# Editing a minibinder against Immunity protein 22

The starting design is an 88-residue helical minibinder that rests mainly by its third and fourth helices on Immunity protein 22 from Paenibacillus albidus. All structures and binding outcomes here are computed, not measured.

Target sequence: MKHAVAIWTGDCESAEALDEYTNGTYDEEGEYVRSDFMKDTGIEWLDMDFMEIHYIQDEQGLKELLEYLRHDYSQDEAFRNQLPPEMDQALAAGNAVILLYGNDSLYGPVNEFLLRSTDADFSGEAAAFTIQTLVRYETPEK

Starting design: NNLKEIIDSMSDEEKKELKRELLEELMEEVEKVINEYKDTNPELAEELEEIYFPIEVMLNKPDFDMYDIIEFRKWMKKQFEKVIEKYQ

The two are predicted to dock like this:
């Protein structure tokens, strides 16, 4: 099974602001309006079911998120070994994390297709969020 | 009428049928080109299988937002056209 995971860190005024930053909307005529996250990263479309957003309220929240990312998110060594050691400092310097993921299984292919693209660097010039890693790894077929 | 008025007037069953029609129609378009070129341009056919698979996944999702389906279809059709253009 092929996996892709992208992790951004940054600052938001609140959990609600993070939600607004990442959610695409539909205007009064029904036309899609990309979120500011999508505009900043150059993403035209993504599967919101395969996105996680985390707002860090305090030091306990930071500890829990670091434990989640480094220990609980994946049991696979290929994922954990690709998480940069600098990521802990980046998470501590901000208050928000955006995680976009996919896999080539039944429900993950939309974002896996997106994250596999070699044309997307996901680095916004003026973005409030900075990409920390884009991890690609394979697990045994289930 | 605009897209919002049309979608908001639809029942859940009408939305399920429209989703099926829109995504199956696109899947059929992609599959036709795959079958046309699988023997003569297997690289094109392989890239188109990569287009087909996400559409099939989205078709089979039990929970969906009709606005998302319409926009997803536009995006995948754009990807399909990009792949075709690459091999011309």
């Amino acid at each position: 099974m092929k996996h892709a995971v992208a992790i951004w860190t940054g600052d938001c005024e609140s959990a609600e602001a993070l939600d607004e930053y990442t959610n695409g909307t539909y205007d009064e005529e029904g036309e899609y309006v990309r979120s500011d996250f999508m505009k900043d990263t150059g993403i035209e479309w993504l599967d919101m079911d395969f996105m996680e957003i985390h707002y860090i309220q305090d030091e306990q929240g930071l500890k829990e998120l670091l434990e989640y990312l480094r220990h609980d998110y994946s049991q696979d060594e290929a994922f954990r070994n690709q998480l940069p050691p600098e990521m802990d400092q980046a998470l501590a310097a901000g208050n928000a994390v955006i995680l976009l993921y996919g896999n080539d299984s039944l429900y993950g292919p939309v974002n896996e297709f997106l994250l596999r693209s070699t044309d997307a660097d996901f680095s916004g010039e003026a973005a409030a969020f900075t990409i920390q890693t884009l991890v690609r790894y394979e697990t045994p077929e289930k | 009428n605009n897209l919002k008025e049309i979608i908001d007037s639809m029942s859940d069953e009408e939305k399920k049928e429209l989703k099926r029609e829109l995504l199956e129609e696109l899947m059929e378009e992609v599959e036709k080109v795959i079958n046309e070129y699988k023997d003569t341009n297997p690289e094109l056919a392989e890239e188109l299988e990569e287009i087909y698979f996400p559409i099939e996944v989205m078709l089979n999702k039990p929970d969906f937002d009709m606005y998302d389906i319409i926009e997803f279809r536009k995006w995948m059709k754009k990807q399909f056209e990009k792949v075709i253009e690459k091999y011309q």

Helix 3 lies across the target's Pro109, Val110 and Phe113, while helix 4 reaches the target's Tyr26, Tyr32 and Trp45. The binder's N-terminus touches the target loop around Glu29. Each mutant is built on and compared with the current lead, initially this design.

## E71V + K74Y

In helix 4, Glu71 packs against the target's Tyr32 and Trp45, and Lys74 grazes its Glu31. The mutant's predicted hold on the target is far looser. No reliable pose emerges, so the cause is uncertain, though valine may be too short to reach those rings.

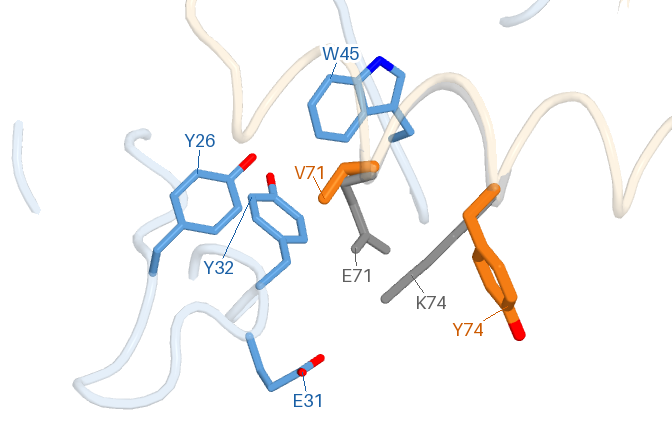
E71V + K74Y laid onto the earlier pose near target Glu31, Tyr32 and Trp45, with old side chains gray, new ones orange and target residues blue. Only one of the repeated predictions is pictured each time, with dashes for its possible hydrogen bonds; the text counts only contacts that most of the models share.

## K4Y + E50W

Lys4, in helix 1, lies against the target's Glu28 and Glu29; Glu50, in helix 3, forms a salt bridge with its Arg116. Predicted affinity declines steeply. The mutant cannot be placed with confidence, perhaps because both edits put bulky rings where charges complemented the target.

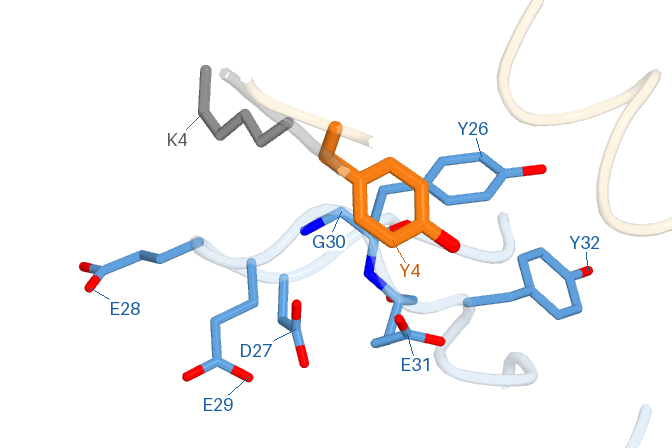
K4Y laid onto the earlier pose beside target Tyr26 through Tyr32.

## F53H + D68L

Phe53, in helix 3, touches the target's Pro109. Asp68, in helix 4, hydrogen-bonds to its Tyr26 and packs against its Trp45. The modelled interaction gains strength, and this mutant becomes the current lead.

His53 keeps the proline contact, while Leu68 packs on target Tyr32 and makes a backbone hydrogen bond to Trp45. Leucine plausibly suits this aromatic patch on an acidic target better than aspartate, although neither edit is tested alone.

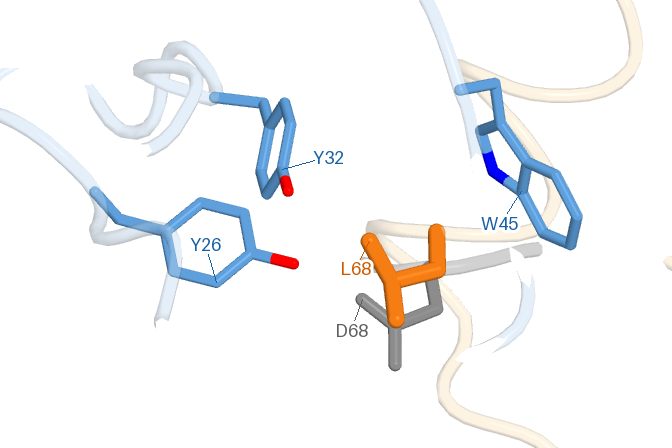
D68L among target Tyr26, Tyr32 and Trp45.

## Y67F + F72W

In helix 4, Tyr67 rests on the target's Tyr26, and Phe72 on its Trp45 and Val110. The pair is predicted to impair binding severely. With no credible pose to inspect, crowding by the larger tryptophan is only one possible explanation.

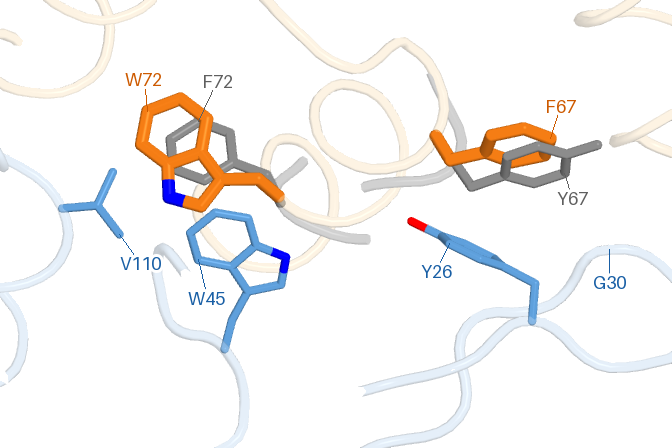
Y67F + F72W with target Tyr26, Gly30, Trp45 and Val110.

## L44M + P54L

Both positions lie in helix 3: Leu44 has no lasting target contact, and Pro54 touches the target's Val110 and Phe113. The edits tighten predicted binding and are carried forward.

Met44 stays off the interface, while Leu54 adds target Pro109 to its partners. Leucine probably fills this hydrophobic patch better and steadies the helix, though Met44 could help indirectly. Elsewhere, binder Lys74 gains a salt bridge to target Glu31.

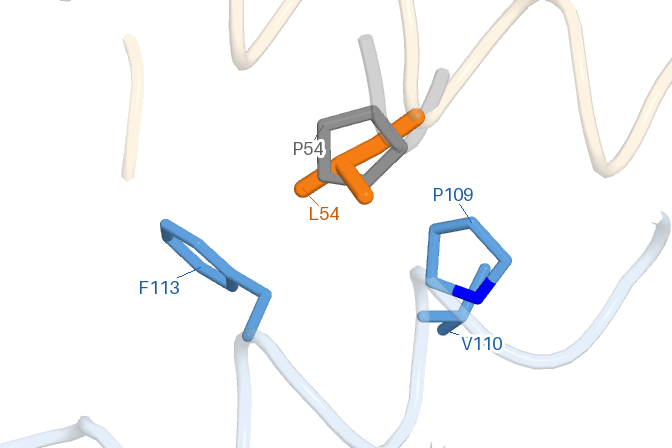
P54L beside target Pro109, Val110 and Phe113.

## K78Y + Q79Y

In helix 4, Lys78 pairs with the target's Glu44, and Gln79 lies against its Phe113. The computed hold is much looser than the current lead's. No dependable pose is found; the lost charge pair, the added bulk or both may be responsible.

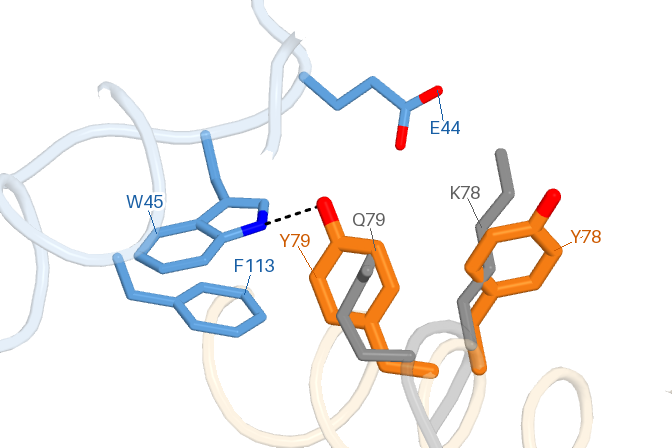
K78Y + Q79Y near target Glu44, Trp45 and Phe113.

## Y67M + Q79V

Tyr67 contacts the target's Tyr26 and Gly30, and Gln79 its Phe113. Predicted affinity improves, making this mutant the current lead.

Met67 keeps the Tyr26 contact and Val79 the Phe113 contact, while binder Lys4 now settles against target Tyr26 and Gly30. A slimmer methionine may make room for the N-terminus, and valine offers the phenyl ring a compact nonpolar partner. Their contributions cannot be separated.

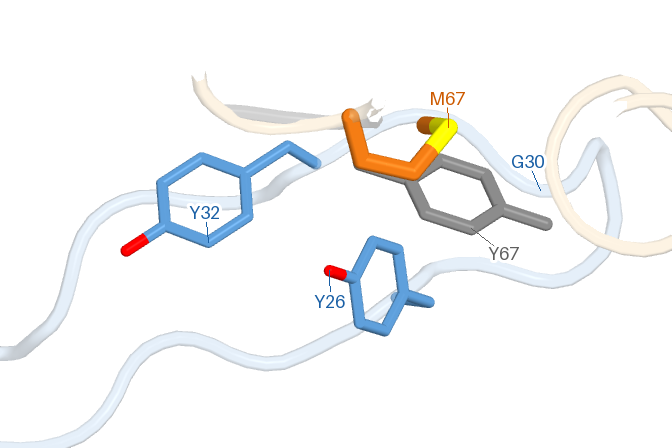
Y67M near target Tyr26, Gly30 and Tyr32.

## D65G + F72Y

Asp65, in the loop before helix 4, brushes the target's Tyr26; Phe72 sits on its Trp45 and Val110. The modelled interaction keeps about the same strength, so the current lead stands. Gly65 has no stable contact, and Tyr72 retains both partners, suggesting room for an added hydroxyl.

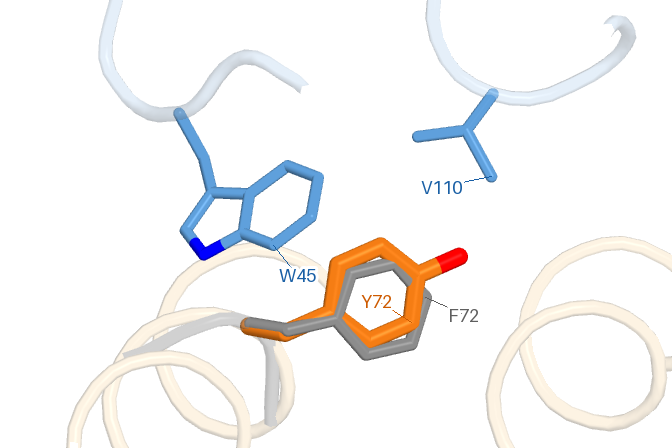
F72Y against target Trp45 and Val110.

## E71M + K82H

Glu71 packs on the target's Tyr32, close to the like charge of its Glu31. Lys82, farther along helix 4, has no consistent partner in the current lead. These edits probably impair binding. Met71 still touches Tyr32 and His82 remains free, so the contacts do not explain the predicted loss.

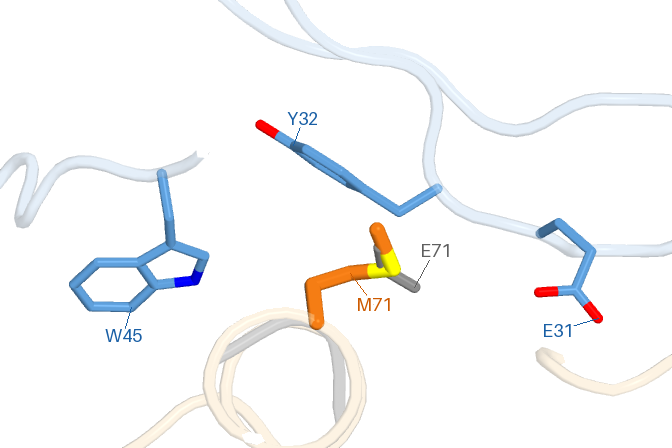
E71M near target Glu31, Tyr32 and Trp45.

## E50P + L54E

Glu50 pairs with the target's Arg116 and touches its Phe113, near its Glu112. Leu54 covers the target's Pro109, Val110 and Phe113. The edits greatly loosen predicted binding, leaving no trustworthy pose. Proline may distort helix 3, and glutamate would bring a charge into a hydrophobic patch.

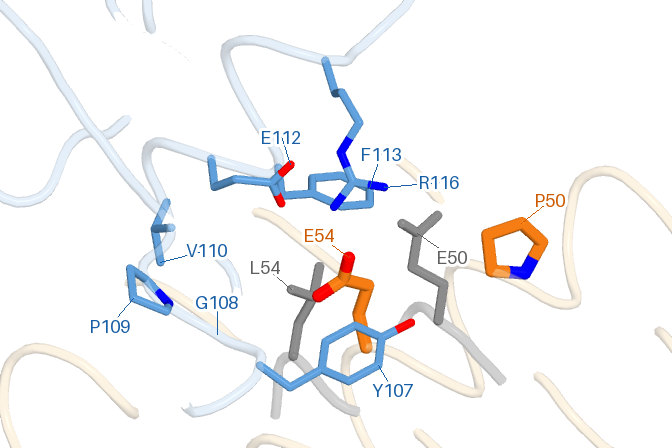
E50P + L54E with target Pro109, Val110, Phe113 and Arg116.

## E50D + K82A

Glu50 reaches the target's Arg116 and Phe113, whereas Lys82 has no steady partner. The predicted hold is neither appreciably firmer nor looser, and the current lead is kept. The shorter Asp50 only grazes Arg116, and Ala82 stays clear of the target. A full salt bridge therefore seems dispensable, at least while position 50 remains acidic.

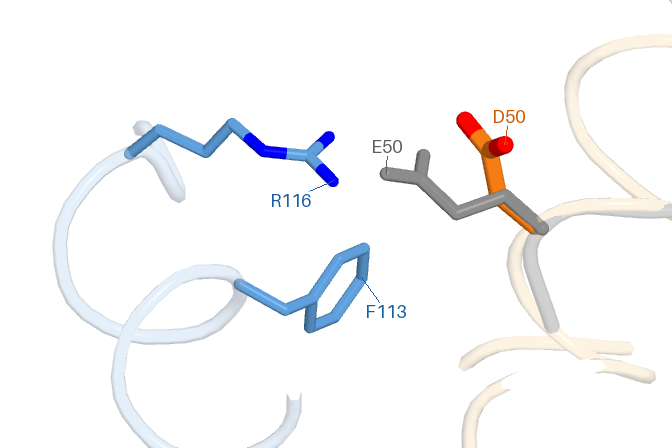
E50D near target Phe113 and Arg116.

## L22I + D63K

Neither Leu22, in helix 2, nor the loop residue Asp63 holds a contact with the target. Computed affinity holds roughly steady, and the edits are not retained. Both replacements also stay off the interface, which probably explains why even a charge reversal matters little.

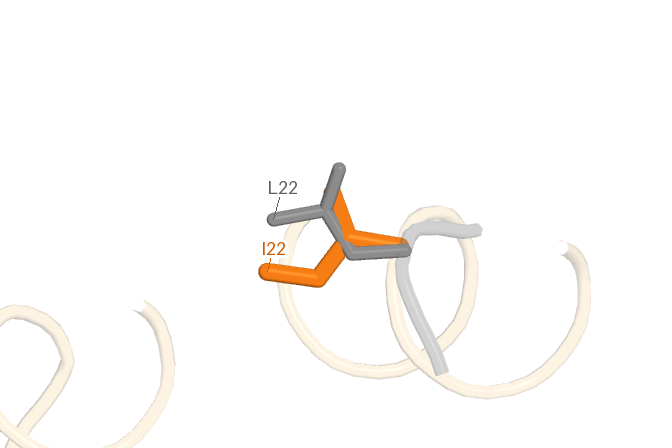
L22I, with no target residue close enough to be drawn.

## L3K + K4Q

In helix 1, Leu3 and Lys4 make backbone-to-backbone hydrogen bonds with the target's Glu29 and Gly30, respectively, and Lys4 also touches its Tyr26. The modelled interaction keeps about the strength of the current lead, which stays in place.

Both bonds survive, and Lys3 adds a salt bridge to target Glu31. The backbone may matter most here, since the extra charge pair brings no clear net gain.

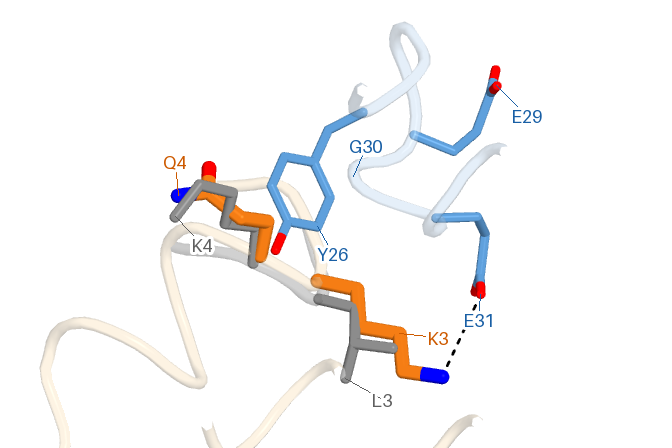
L3K + K4Q beside target Tyr26, Glu29, Gly30 and Glu31.

## V57A + E71M

Val57, in helix 3, packs against the target's Tyr107 and Pro109, and Glu71 against its Tyr32. The pair is predicted to impair binding sharply.

Met71 keeps its Tyr32 contact, but Ala57 only skims target Leu106 and Tyr107. The drop exceeds that of E71M + K82H, which suggests, without proving, that valine's packing matters.

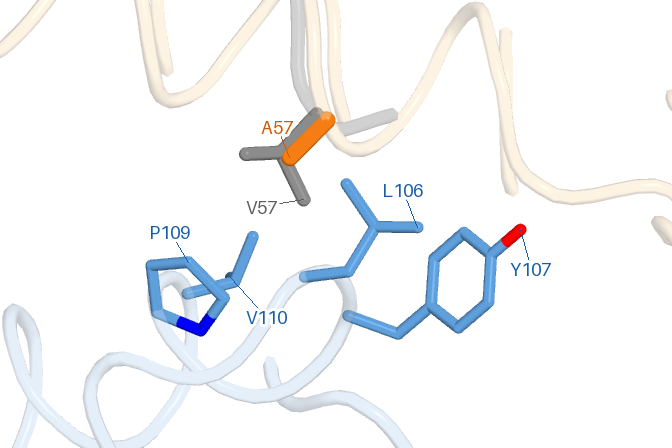
V57A near target Leu106, Tyr107, Pro109 and Val110.

## E50K + K78I

Glu50 and Lys78 form salt bridges with the target's Arg116 and Glu44, respectively. The edits loosen predicted binding substantially.

Neither new residue keeps a steady contact, the pose shifts, and binder Leu3 loses its backbone bond to target Glu29. Lys50 probably repels the arginine, while Ile78 cannot pair with the glutamate.

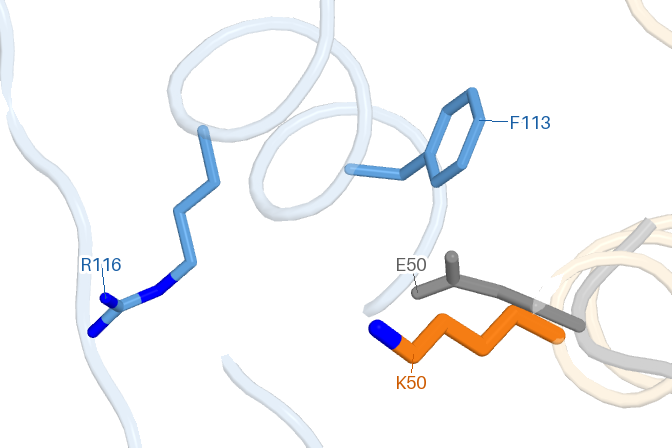
E50K near target Phe113 and Arg116.

## M67I + L68S

In helix 4, Met67 touches the target's Tyr26, while Leu68 packs on its Tyr32 and bonds through the backbone to its Trp45. The predicted hold is looser than the current lead's.

Ile67 reaches both tyrosines. Ser68 adds a hydrogen bond to Trp45 but leaves Tyr32, and binder Lys74 loses its bridge to target Glu31. The new bond may not repay the lost packing and charge pair.

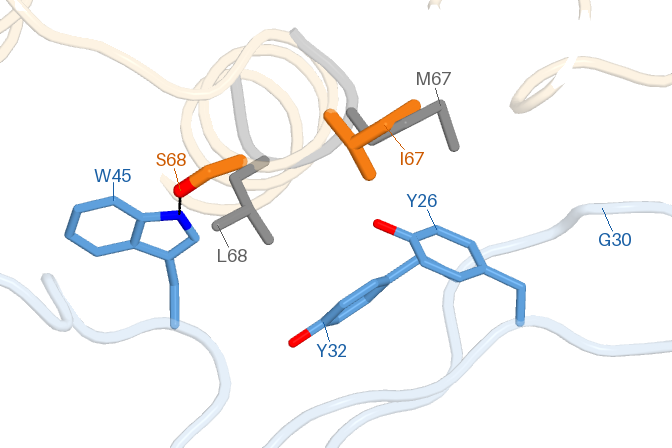
M67I + L68S among target Tyr26, Gly30, Tyr32 and Trp45.

## The final design and what the target favors

The best design carries F53H + D68L, L44M + P54L and Y67M + Q79V. It is predicted to bind far better than the starting design, with a confidently modelled interface.

Final design: NNLKEIIDSMSDEEKKELKRELLEELMEEVEKVINEYKDTNPEMAEELEEIYHLIEVMLNKPDFDMMLIIEFRKWMKKVFEKVIEKYQ

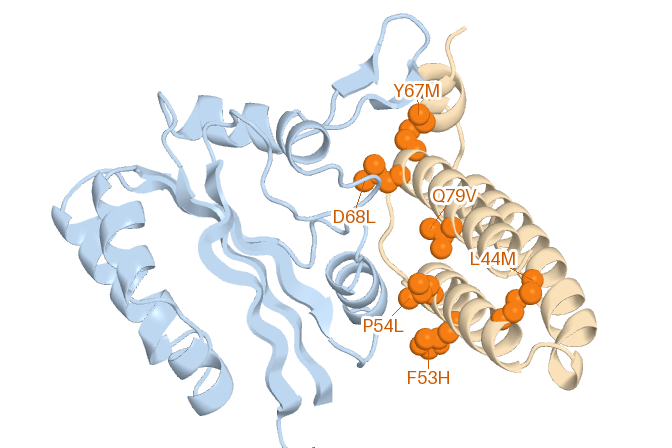
The final complex, with the target pale blue, the binder pale orange and side chains that differ from the start as orange spheres.

The predictions favor a well-fitted nonpolar center. On helix 3, leucine at 54 and valine at 57 cover the target's Tyr107, Pro109, Val110 and Phe113. On helix 4, methionine at 67 and leucine at 68 meet the target's Tyr26 and Tyr32, phenylalanine or tyrosine at 72 joins Trp75 against its Trp45 and Val110, and valine at 79 touches its Phe113.

Around that center, they favor an acidic residue at 50 near target Arg116, glutamate at 71 against target Tyr32, and lysines at 74 and 78 facing target Glu31 and Glu44. Binder Lys61, never varied, pairs with target Asp47 and Asp49, and the backbone at positions 3 and 4 bonds to target Glu29 and Gly30.

Because edits come in pairs, individual warnings are inferences. The predictions argue against proline or a positive charge at 50, a charge at 54, shrinking 57 or 68, replacing Glu71 or Lys78, and placing bulkier rings at 4, 50, 72, 74 or 79.